User: I want to understand what makes a nanobody better against one target, the U-box domain-containing protein from Streblomastix strix.
Target sequence: MDPTREECERLQLLCGATHMIMVRPFKAPNGKYYDFINIQNYLGSKNSKAPDGSKLSMRDLKLDEDKQMEIQVFVMEHPNHPLIPKDYHEQMARLMK
Starting nanobody: QVQLQESGGGLVQAGGSLRLSCAASGSTSGIVLMDWDRQAPGKQRELVATIYNNGFTNYADSVKGRFTISRDNAKNTVYLQMNSLKPEDTAVYYCNALYIDSRGRLHDYWGQGTQVTVSS

Here is the predicted structure of the unmutated complex.
């Protein structure tokens, strides 16, 4: 039984830009989470404004290693969850190298 | 470890042009974006232009329409084409690379800077 989108949002597993499960969760100063690759692409296209309209630089972001572990456990428990990016495991494999 | 080497600075008359180069070497696959910043005497360093790994660019308002950032991926080199130069563009121009390491930490690498002087 897969958690709903609303449950994933409550657990803060979703990227604030794509609304998909994150591979590398980076936390902004206002507490919002973004997947690294997707926020990089977003900020490049939007003149340093985050999806919530706030000013954000890549330099303001910090990897949340505890959240990353939480997501890894979630993916192990729900390997076919529809909100997992199709390339999640490929991206994780590159990070392990 | 990323090393950055700027070149192309110099003295130019107002209205003239210069092209700055920043060659990146070392472990360049972790570079997320590259910036040109500048610092005039007695002023804070300011961001001039950014090029992201996906090719998007951003510019400071003061240089829009006059400066163009570009990249040659084969040479790992970023350029800043500076046209219609004004005396207020006089500064040391720094190349910067934002790098992500294997643990997901962000690091800045800076070049030593190249002087641009625009005379009236």
């Amino acid at each position: 039984m897969d958690p709903t989108r609303e449950e994933c949002e409550r657990l803060q597993l979703l990227c604030g830009a794509t609304h998909m499960i994150m591979v590398r969760p980076f936390k902004a100063p206002n507490g919002k989470y973004y997947d690294f690759i997707n926020i990089q692409n977003y900020l490049g296209s939007k003149n340093s404004k985050a999806p919530d309209g706030s000013k954000l630089s890549m330099r303001d972001l910090k990897l949340d290693e505890d959240k990353q572990m939480e997501i890894q456990v979630f993916v192990m428990e729900h390997p076919n969850h529809p909100l997992i990016p199709k390339d999640y495991h490929e991206q994780m494999a590159r990070l392990m190298k | 470890q990323v090393q950055l080497q700027e070149s192309g600075g110099g003295l130019v008359q107002a209205g003239g042009s210069l092209r700055l180069s920043c060659a990146a070497s070392g472990s360049t696959s972790g570079i997320v974006l590259m910036d040109w910043d500048r610092q005039a005497p007695g002023k804070q360093r300011e961001l001039v232009a950014t090029i992201y790994n996906n090719g998007f660019t951003n510019y400071a308002d003061s240089v829009k329409g006059r400066f163009t950032i570009s990249r040659d991926n084969a040479k790992n080199t970023v350029y800043l084409q500076m046209n219609s130069l004004k005396p207020e563009d006089t500064a040391v121009y720094y190349c910067n690379a934002l790098y992500i390491d294997s643990r997901g930490r962000l690091h800045d690498y800076w070049g030593q800077g190249t002087q641009v002087t625009v005379s009236s």
How does the starting design sit?

Expert: U-box domains are best known from ubiquitin ligases. Every pose and verdict I give is a structure model's prediction, and no experiment has checked them.

The nanobody's third loop covers a greasy patch on the target. Its Ile100 and Leu106 both lie against target Phe26 (strand) and Phe36 (helix), while Leu98 rests on helical Met58 and Arg59. Binder Asp35 and Asp108 form salt bridges with target Arg59, and binder Asn96 hydrogen-bonds to it. The second loop covers a more polar edge: Tyr52 sits on target Leu43 and Gly44, Phe56 on Gly44 and Ser45, and Asn54 hydrogen-bonds to Asn41. From the first loop, Val32 touches Phe36 and Gln40, and Leu33 touches Met58.

User: Start with the second loop. Characterise the effect of asparagine 58 to arginine on binding to the target.

Expert: Binding is predicted to be essentially unaltered, so the parent sequence stays as it is. Asn58 makes only faint contact with target Leu43, Gly44 and Asn47. Arg58's side chain hydrogen-bonds to the backbone of Leu43, Ser45 and Asn47, but binder Asn54 gives up its bond to Asn41 for one to the backbone of Gly44. The gains and the loss may roughly cancel.

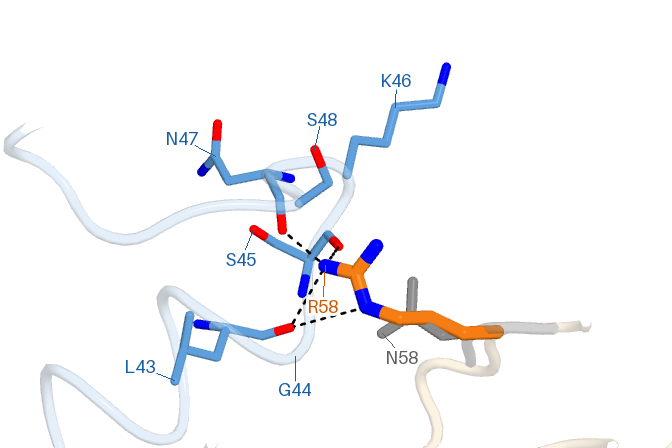
Asparagine 58 to arginine, with the old side chain in gray, the new one in orange and target residues Leu43, Gly44, Ser45, Lys46, Asn47 and Ser48 in blue. Here and below, any dashes link polar atoms that lie close in one sampled model; the text goes by what most predictions agree on, which may be fewer bonds.

User: Now the third loop. How would you characterise the impact of leucine 106 to phenylalanine on the bound state?

Expert: The bound state is predicted to be stabilised, and Phe106 joins the parent sequence. Leu106 reaches target Phe26 and Phe36. Phe106 keeps both and adds Met58 and Leu61. A larger, flat, nonpolar side chain plausibly covers more of this greasy patch.

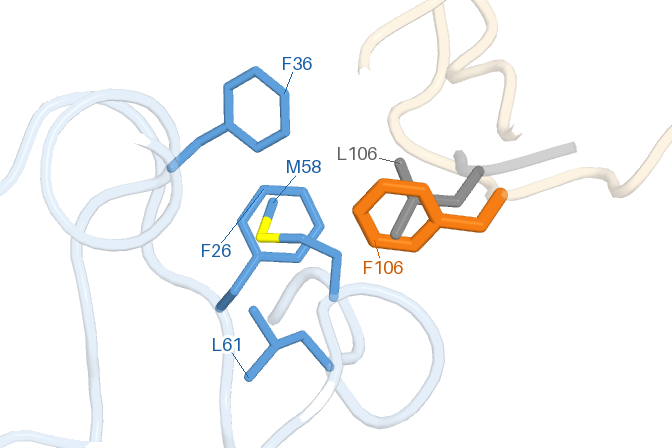
Leucine 106 to phenylalanine, shown with target residues Phe26, Phe36, Met58 and Leu61.

User: Give me a call on tyrosine 52 to serine: keep, cut, or indifferent?

Expert: Cut; binding is predicted to worsen. Tyr52 lies over target Leu43 and Gly44, whereas Ser52 has no lasting contact. Binder Asp35 also loses its salt bridge with Arg59, and Phe56 loses Gly44. Serine is probably too small to cover this surface. Tyr52 stays.

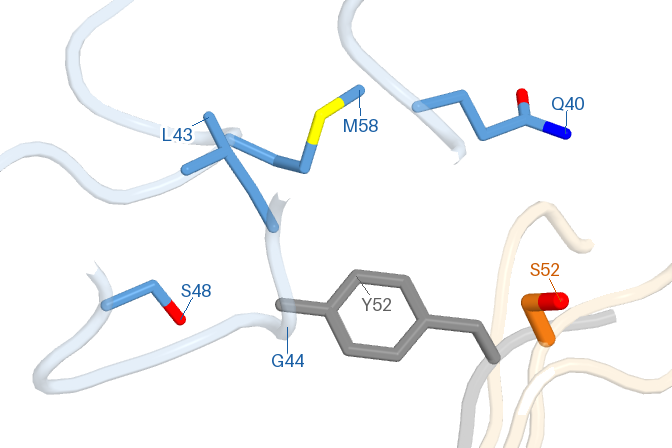
Tyrosine 52 to serine, shown with target residues Gln40, Leu43, Gly44, Ser48 and Met58.

User: Same position, opposite direction. Does tyrosine 52 to tryptophan compromise binding relative to the parent sequence?

Expert: No, it's predicted to be a large improvement, and Trp52 is carried forward. It holds on to target Leu43 and Gly44 and extends to Gln40 and Met58. The broader aromatic surface likely bridges the loop and the neighbouring helices, where serine left a gap.

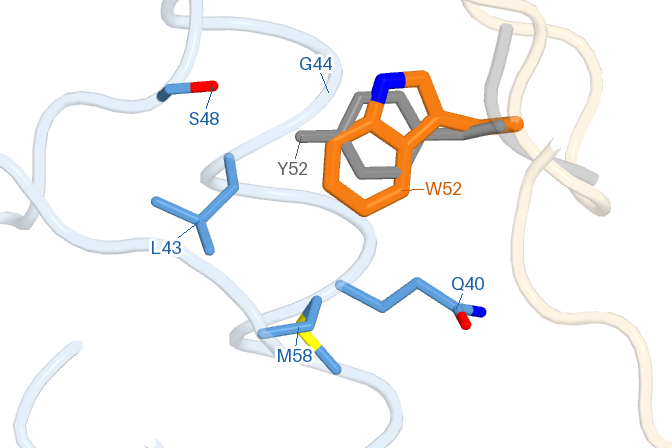
Tyrosine 52 to tryptophan, shown with target residues Gln40, Leu43, Gly44, Ser48 and Met58.

User: If size helps there, what is the expected binding outcome of leucine 98 to phenylalanine?

Expert: Probably much diminished binding, so Leu98 stays. In the current parent sequence Leu98 rests on target Arg59. Phe98 touches Met58 as well, but its neighbours pay: binder Phe106 and Asp108 both lose their packing against Arg59, and Phe56 loses Asn41. The bulkier ring may be crowding them.

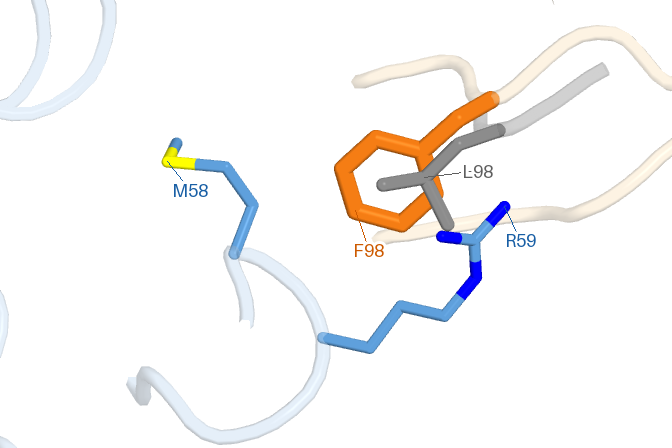
Leucine 98 to phenylalanine, shown with target residues Met58 and Arg59.

User: Further along the third loop, describe the change in predicted affinity resulting from serine 102 to glycine.

Expert: Predicted affinity holds about steady, and the parent sequence keeps Ser102. That serine only grazes target Arg24, and Gly102 makes no lasting contact at all. With so little contact to lose, a flat result is unsurprising.

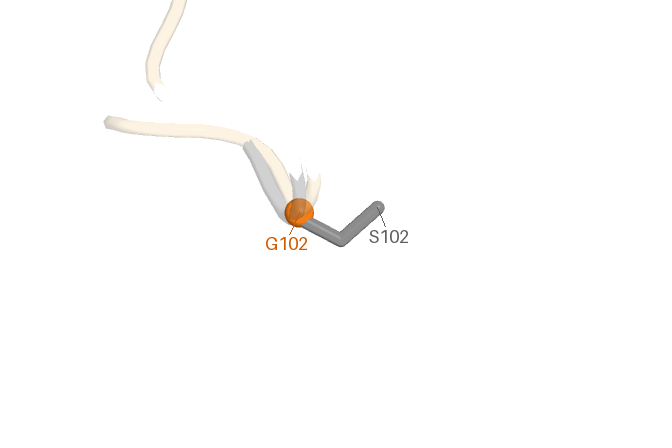
Serine 102 to glycine, with no target residue close enough to be drawn.

User: The next round pairs two swaps, aspartate 35 to glycine and leucine 98 to tryptophan. Characterise their joint effect on binding to the target.

Expert: Binding is predicted to suffer badly, and neither swap is kept. In the parent sequence Asp35 forms a salt bridge with target Arg59, and Leu98 packs against the same residue. The model can't place the double variant reliably, so there are no new contacts to interpret. Glycine removes a charge and tryptophan adds bulk, but this round can't apportion the blame.

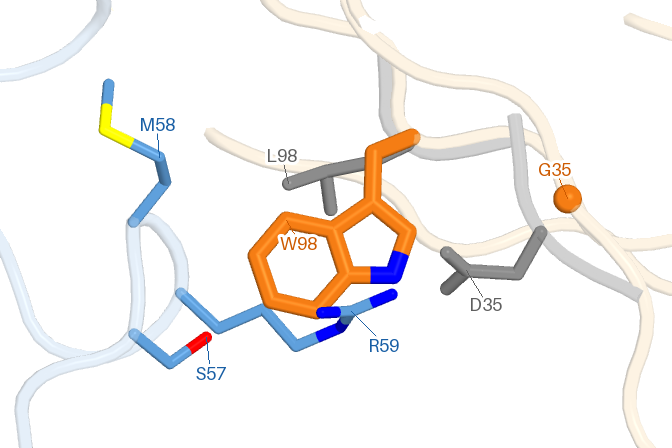
Leucine 98 to tryptophan and aspartate 35 to glycine, laid onto the earlier design's pose, with target residues Ser57, Met58 and Arg59.

User: Then take position 35 alone. How would you characterise the impact of aspartate 35 to asparagine on the bound state?

Expert: The bound state is predicted to be more or less unaltered, and Asp35 stays. Asn35 loses the salt bridge and only brushes target Arg59, while binder Phe56 loses Asn41. The charge at 35 therefore seems dispensable in this pose, perhaps because binder Asp108 still faces the same arginine.

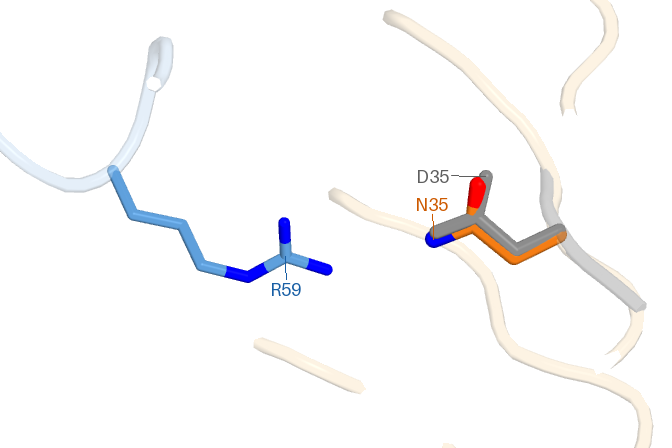
Aspartate 35 to asparagine, shown with target residue Arg59.

User: Back to the greasy patch. Give me a call on phenylalanine 106 to tyrosine: keep, cut, or indifferent?

Expert: Cut; binding is predicted to worsen sharply. Phe106 touches target Phe26, Phe36, Met58, Arg59 and Leu61. Tyr106 keeps the last three, and its side chain hydrogen-bonds to the backbone of Met58 and Leu61, but it leaves both phenylalanines. Binder Asp35 also loses its salt bridge with Arg59. New backbone hydrogen bonds from binder Asp101 and Ser102 to Arg24 don't rescue it. The added hydroxyl probably suits this nonpolar pocket poorly.

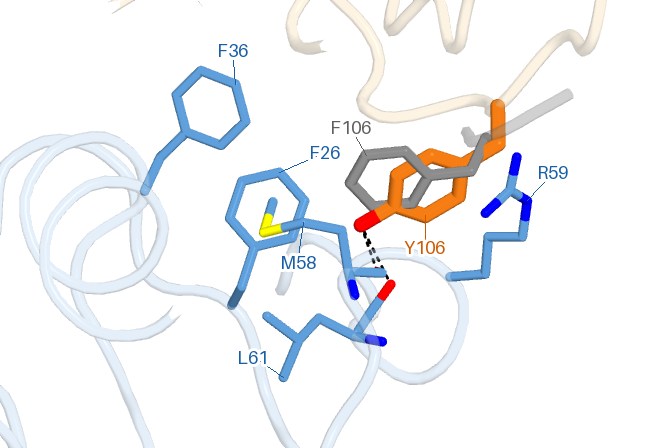
Phenylalanine 106 to tyrosine, shown with target residues Phe26, Phe36, Met58, Arg59 and Leu61.

User: Another pair: phenylalanine 56 to isoleucine with arginine 103 to lysine. Does it compromise binding relative to the parent sequence?

Expert: Yes, the pair is predicted to compromise it, and both original residues stay. Phe56 lies across target Asn41, Gly44 and Ser45; Ile56 keeps only Gly44. Arg103 has a salt bridge with target Glu65, while Lys103 merely skims Glu65 and Leu63. Both positions lose contact, so the cost can't be assigned to either.

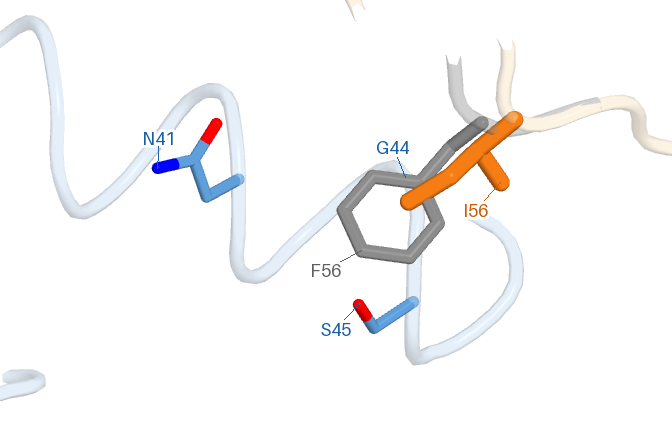
Phenylalanine 56 to isoleucine, shown with target residues Asn41, Gly44 and Ser45.

User: What is the expected binding outcome of phenylalanine 56 to leucine by itself?

Expert: Probably unchanged binding, or close to it, so Phe56 remains. Leu56 still packs on target Asn41 and Gly44 and gives up only Ser45. An aromatic ring doesn't seem essential here, though that doesn't settle how isoleucine would do alone.

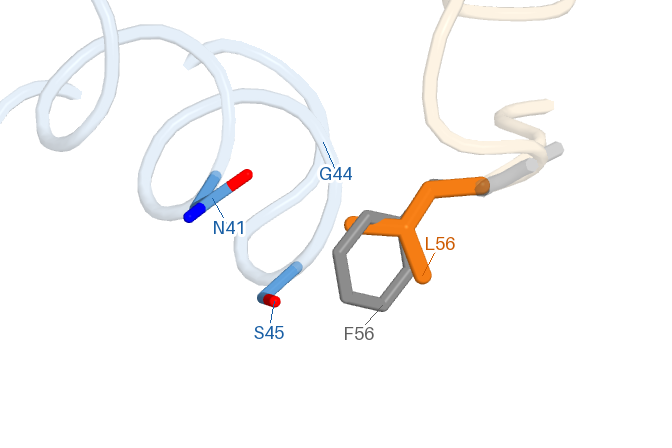
Phenylalanine 56 to leucine, shown with target residues Asn41, Gly44 and Ser45.

User: Describe the change in predicted affinity resulting from tryptophan 52 to phenylalanine together with asparagine 96 to arginine.

Expert: Predicted affinity falls, and the parent sequence keeps Trp52 and Asn96. Phe52 holds target Leu43 and Gly44 but loses Gln40 and Met58. Asn96 hydrogen-bonds to target Arg59; Arg96 instead sets one positive charge beside another. Either change could plausibly hurt, and the round doesn't separate them.

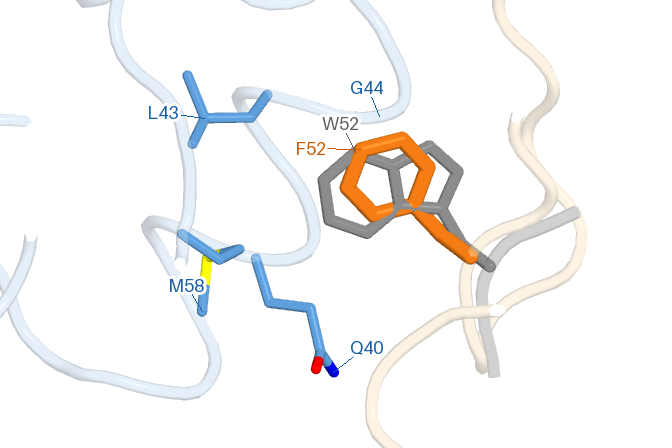
Tryptophan 52 to phenylalanine, shown with target residues Gln40, Leu43, Gly44 and Met58.

User: Characterise the effect of phenylalanine 106 to tryptophan on binding to the target.

Expert: Binding is predicted to be nearly unaltered, and Phe106 stays. Trp106 keeps target Phe36, Met58 and Arg59, and its side chain hydrogen-bonds to the backbone of Met58 and Leu61. It does lose Phe26. Unlike tyrosine, it still covers Phe36 with a large, mostly nonpolar surface, which may be why it holds up.

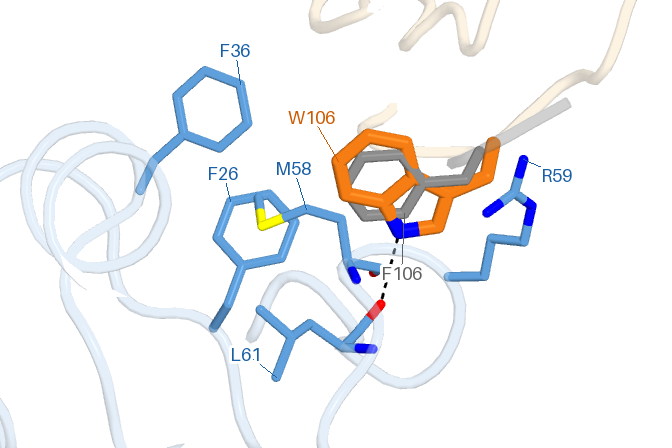
Phenylalanine 106 to tryptophan, shown with target residues Phe26, Phe36, Met58, Arg59 and Leu61.

User: How would you characterise the impact of isoleucine 100 to valine on the bound state?

Expert: The bound state is predicted to be about unaltered, and Ile100 stays. Ile100 touches target Phe26 and Phe36; the slightly shorter Val100 keeps only Phe36. Both are nonpolar, which is probably what matters most here.

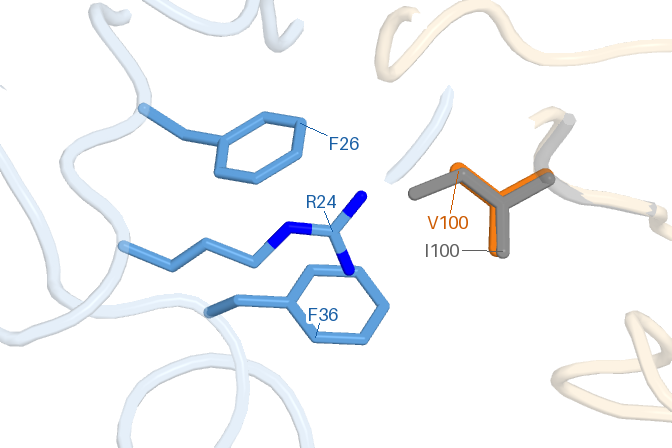
Isoleucine 100 to valine, shown with target residues Arg24, Phe26 and Phe36.

User: Give me a call on glycine 104 to threonine: keep, cut, or indifferent?

Expert: Cut; binding is predicted to worsen a great deal. Gly104 only skirts target Arg24, Phe26 and Leu63, and Thr104 actually packs on Leu63. The contacts therefore don't explain the drop. One possibility is that the loop needs glycine's small size at this point.

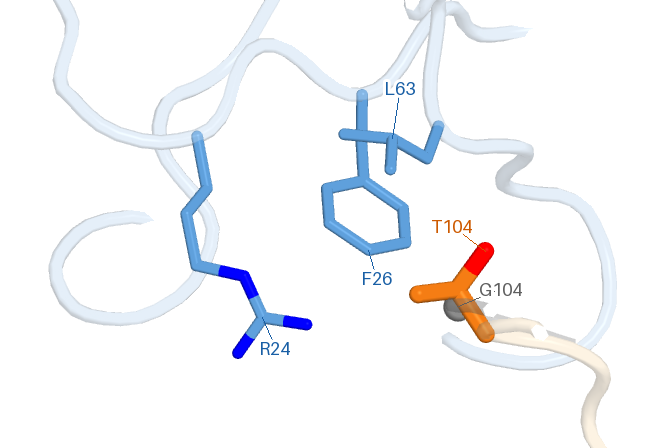
Glycine 104 to threonine, shown with target residues Arg24, Phe26 and Leu63.

User: Does valine 32 to leucine, combined with phenylalanine 106 to leucine, compromise binding relative to the parent sequence?

Expert: Yes, the pair is predicted to compromise it heavily, so Val32 and Phe106 stay. Position 32 trades target Gln40 for Phe36. Leu106 is left with only weak contact to Met58 and Leu61. The loss of the ring at 106 fits the earlier gain from adding it, but the swap at 32 may contribute too.

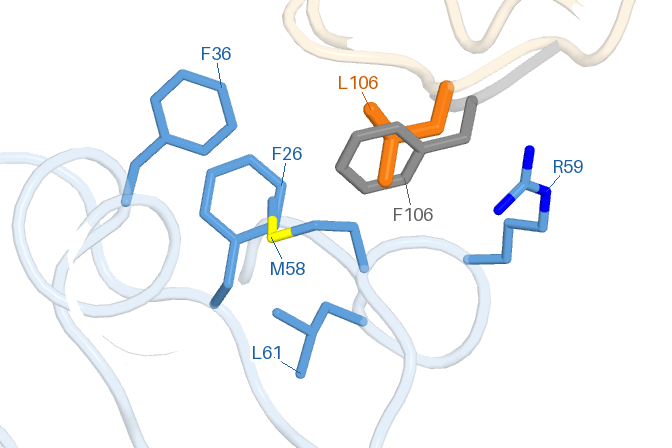
Phenylalanine 106 to leucine, shown with target residues Phe26, Phe36, Met58, Arg59 and Leu61.

User: What is the expected binding outcome of asparagine 53 to serine plus phenylalanine 56 to arginine?

Expert: Probably improved binding, and both swaps enter the parent sequence. Ser53 just grazes target Gln40, where Asn53 has no lasting contact. Arg56 replaces Phe56's packing on Gly44 and Ser45 with side-chain hydrogen bonds to the backbone of Gln40 and Leu43, and still packs on Asn41. Binder Asp35 also switches partners, from target Arg59 to a salt bridge with Lys46 and a hydrogen bond to Ser45. A long polar side chain plausibly suits this edge, but the two swaps share the credit.

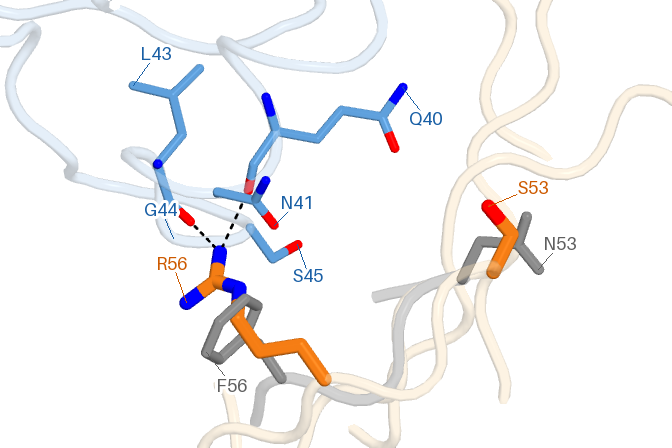
Phenylalanine 56 to arginine and asparagine 53 to serine, shown with target residues Gln40, Asn41, Leu43, Gly44 and Ser45.

User: With Asp35 in its new role, describe the change in predicted affinity resulting from aspartate 35 to proline.

Expert: Predicted affinity falls steeply, and Asp35 stays. Pro35 has no lasting contact with the target, so the links to Ser45 and Lys46 vanish, and binder Asn96 loses its hydrogen bond to Lys46. Proline's side chain offers neither charge nor hydrogen bonding to replace them.

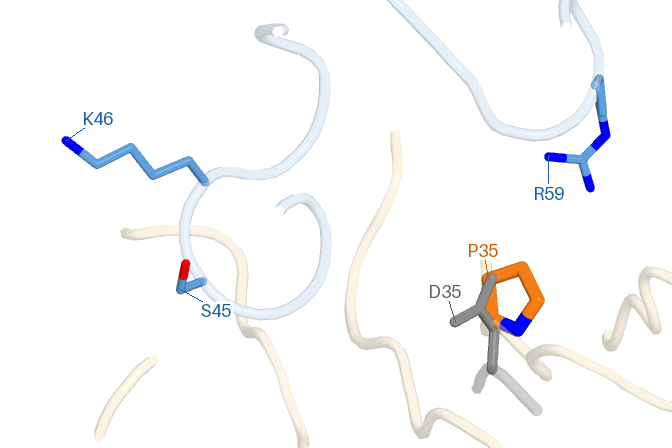
Aspartate 35 to proline, shown with target residues Ser45, Lys46 and Arg59.

User: So which sequence comes out best overall?

Expert: The one carrying Trp52, Ser53, Arg56 and Phe106. It is predicted to bind far better than the starting design, and the model is confident in its pose.
Best sequence: QVQLQESGGGLVQAGGSLRLSCAASGSTSGIVLMDWDRQAPGKQRELVATIWSNGRTNYADSVKGRFTISRDNAKNTVYLQMNSLKPEDTAVYYCNALYIDSRGRFHDYWGQGTQVTVSS

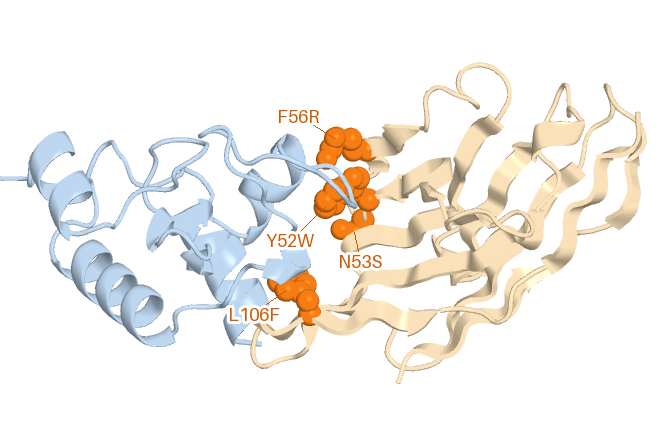
The whole final complex, with the target in pale blue, the binder in pale orange and the side chains that differ from the start as orange spheres.

User: What does this target want from a binder?

Expert: The predictions favor a nonpolar centre with a polar rim. At the centre, binder position 106 does best with a large, mostly nonpolar ring against target Phe36 and Met58: phenylalanine or tryptophan, not tyrosine, with leucine weaker. Position 100 needs a modest greasy side chain, and isoleucine and valine serve about equally. Position 52 favors tryptophan, spanning Gln40, Leu43, Gly44 and Met58; serine is too little.

At the rim, arginine at 56 reaches the backbone of Gln40 and Leu43, though its gain came together with Ser53. Aspartate at 35 suits Lys46 in the final pose. Asparagine matched it earlier, when its partner was Arg59, so its value may depend on the pose.

The predictions advise against phenylalanine at 98, where leucine fits, against threonine at 104, and against proline at 35. Be wary of placing positive charge at 96, near Arg59, though that swap was only seen alongside another. Positions 58 and 102 look tolerant of the changes tried, so they offer less to gain.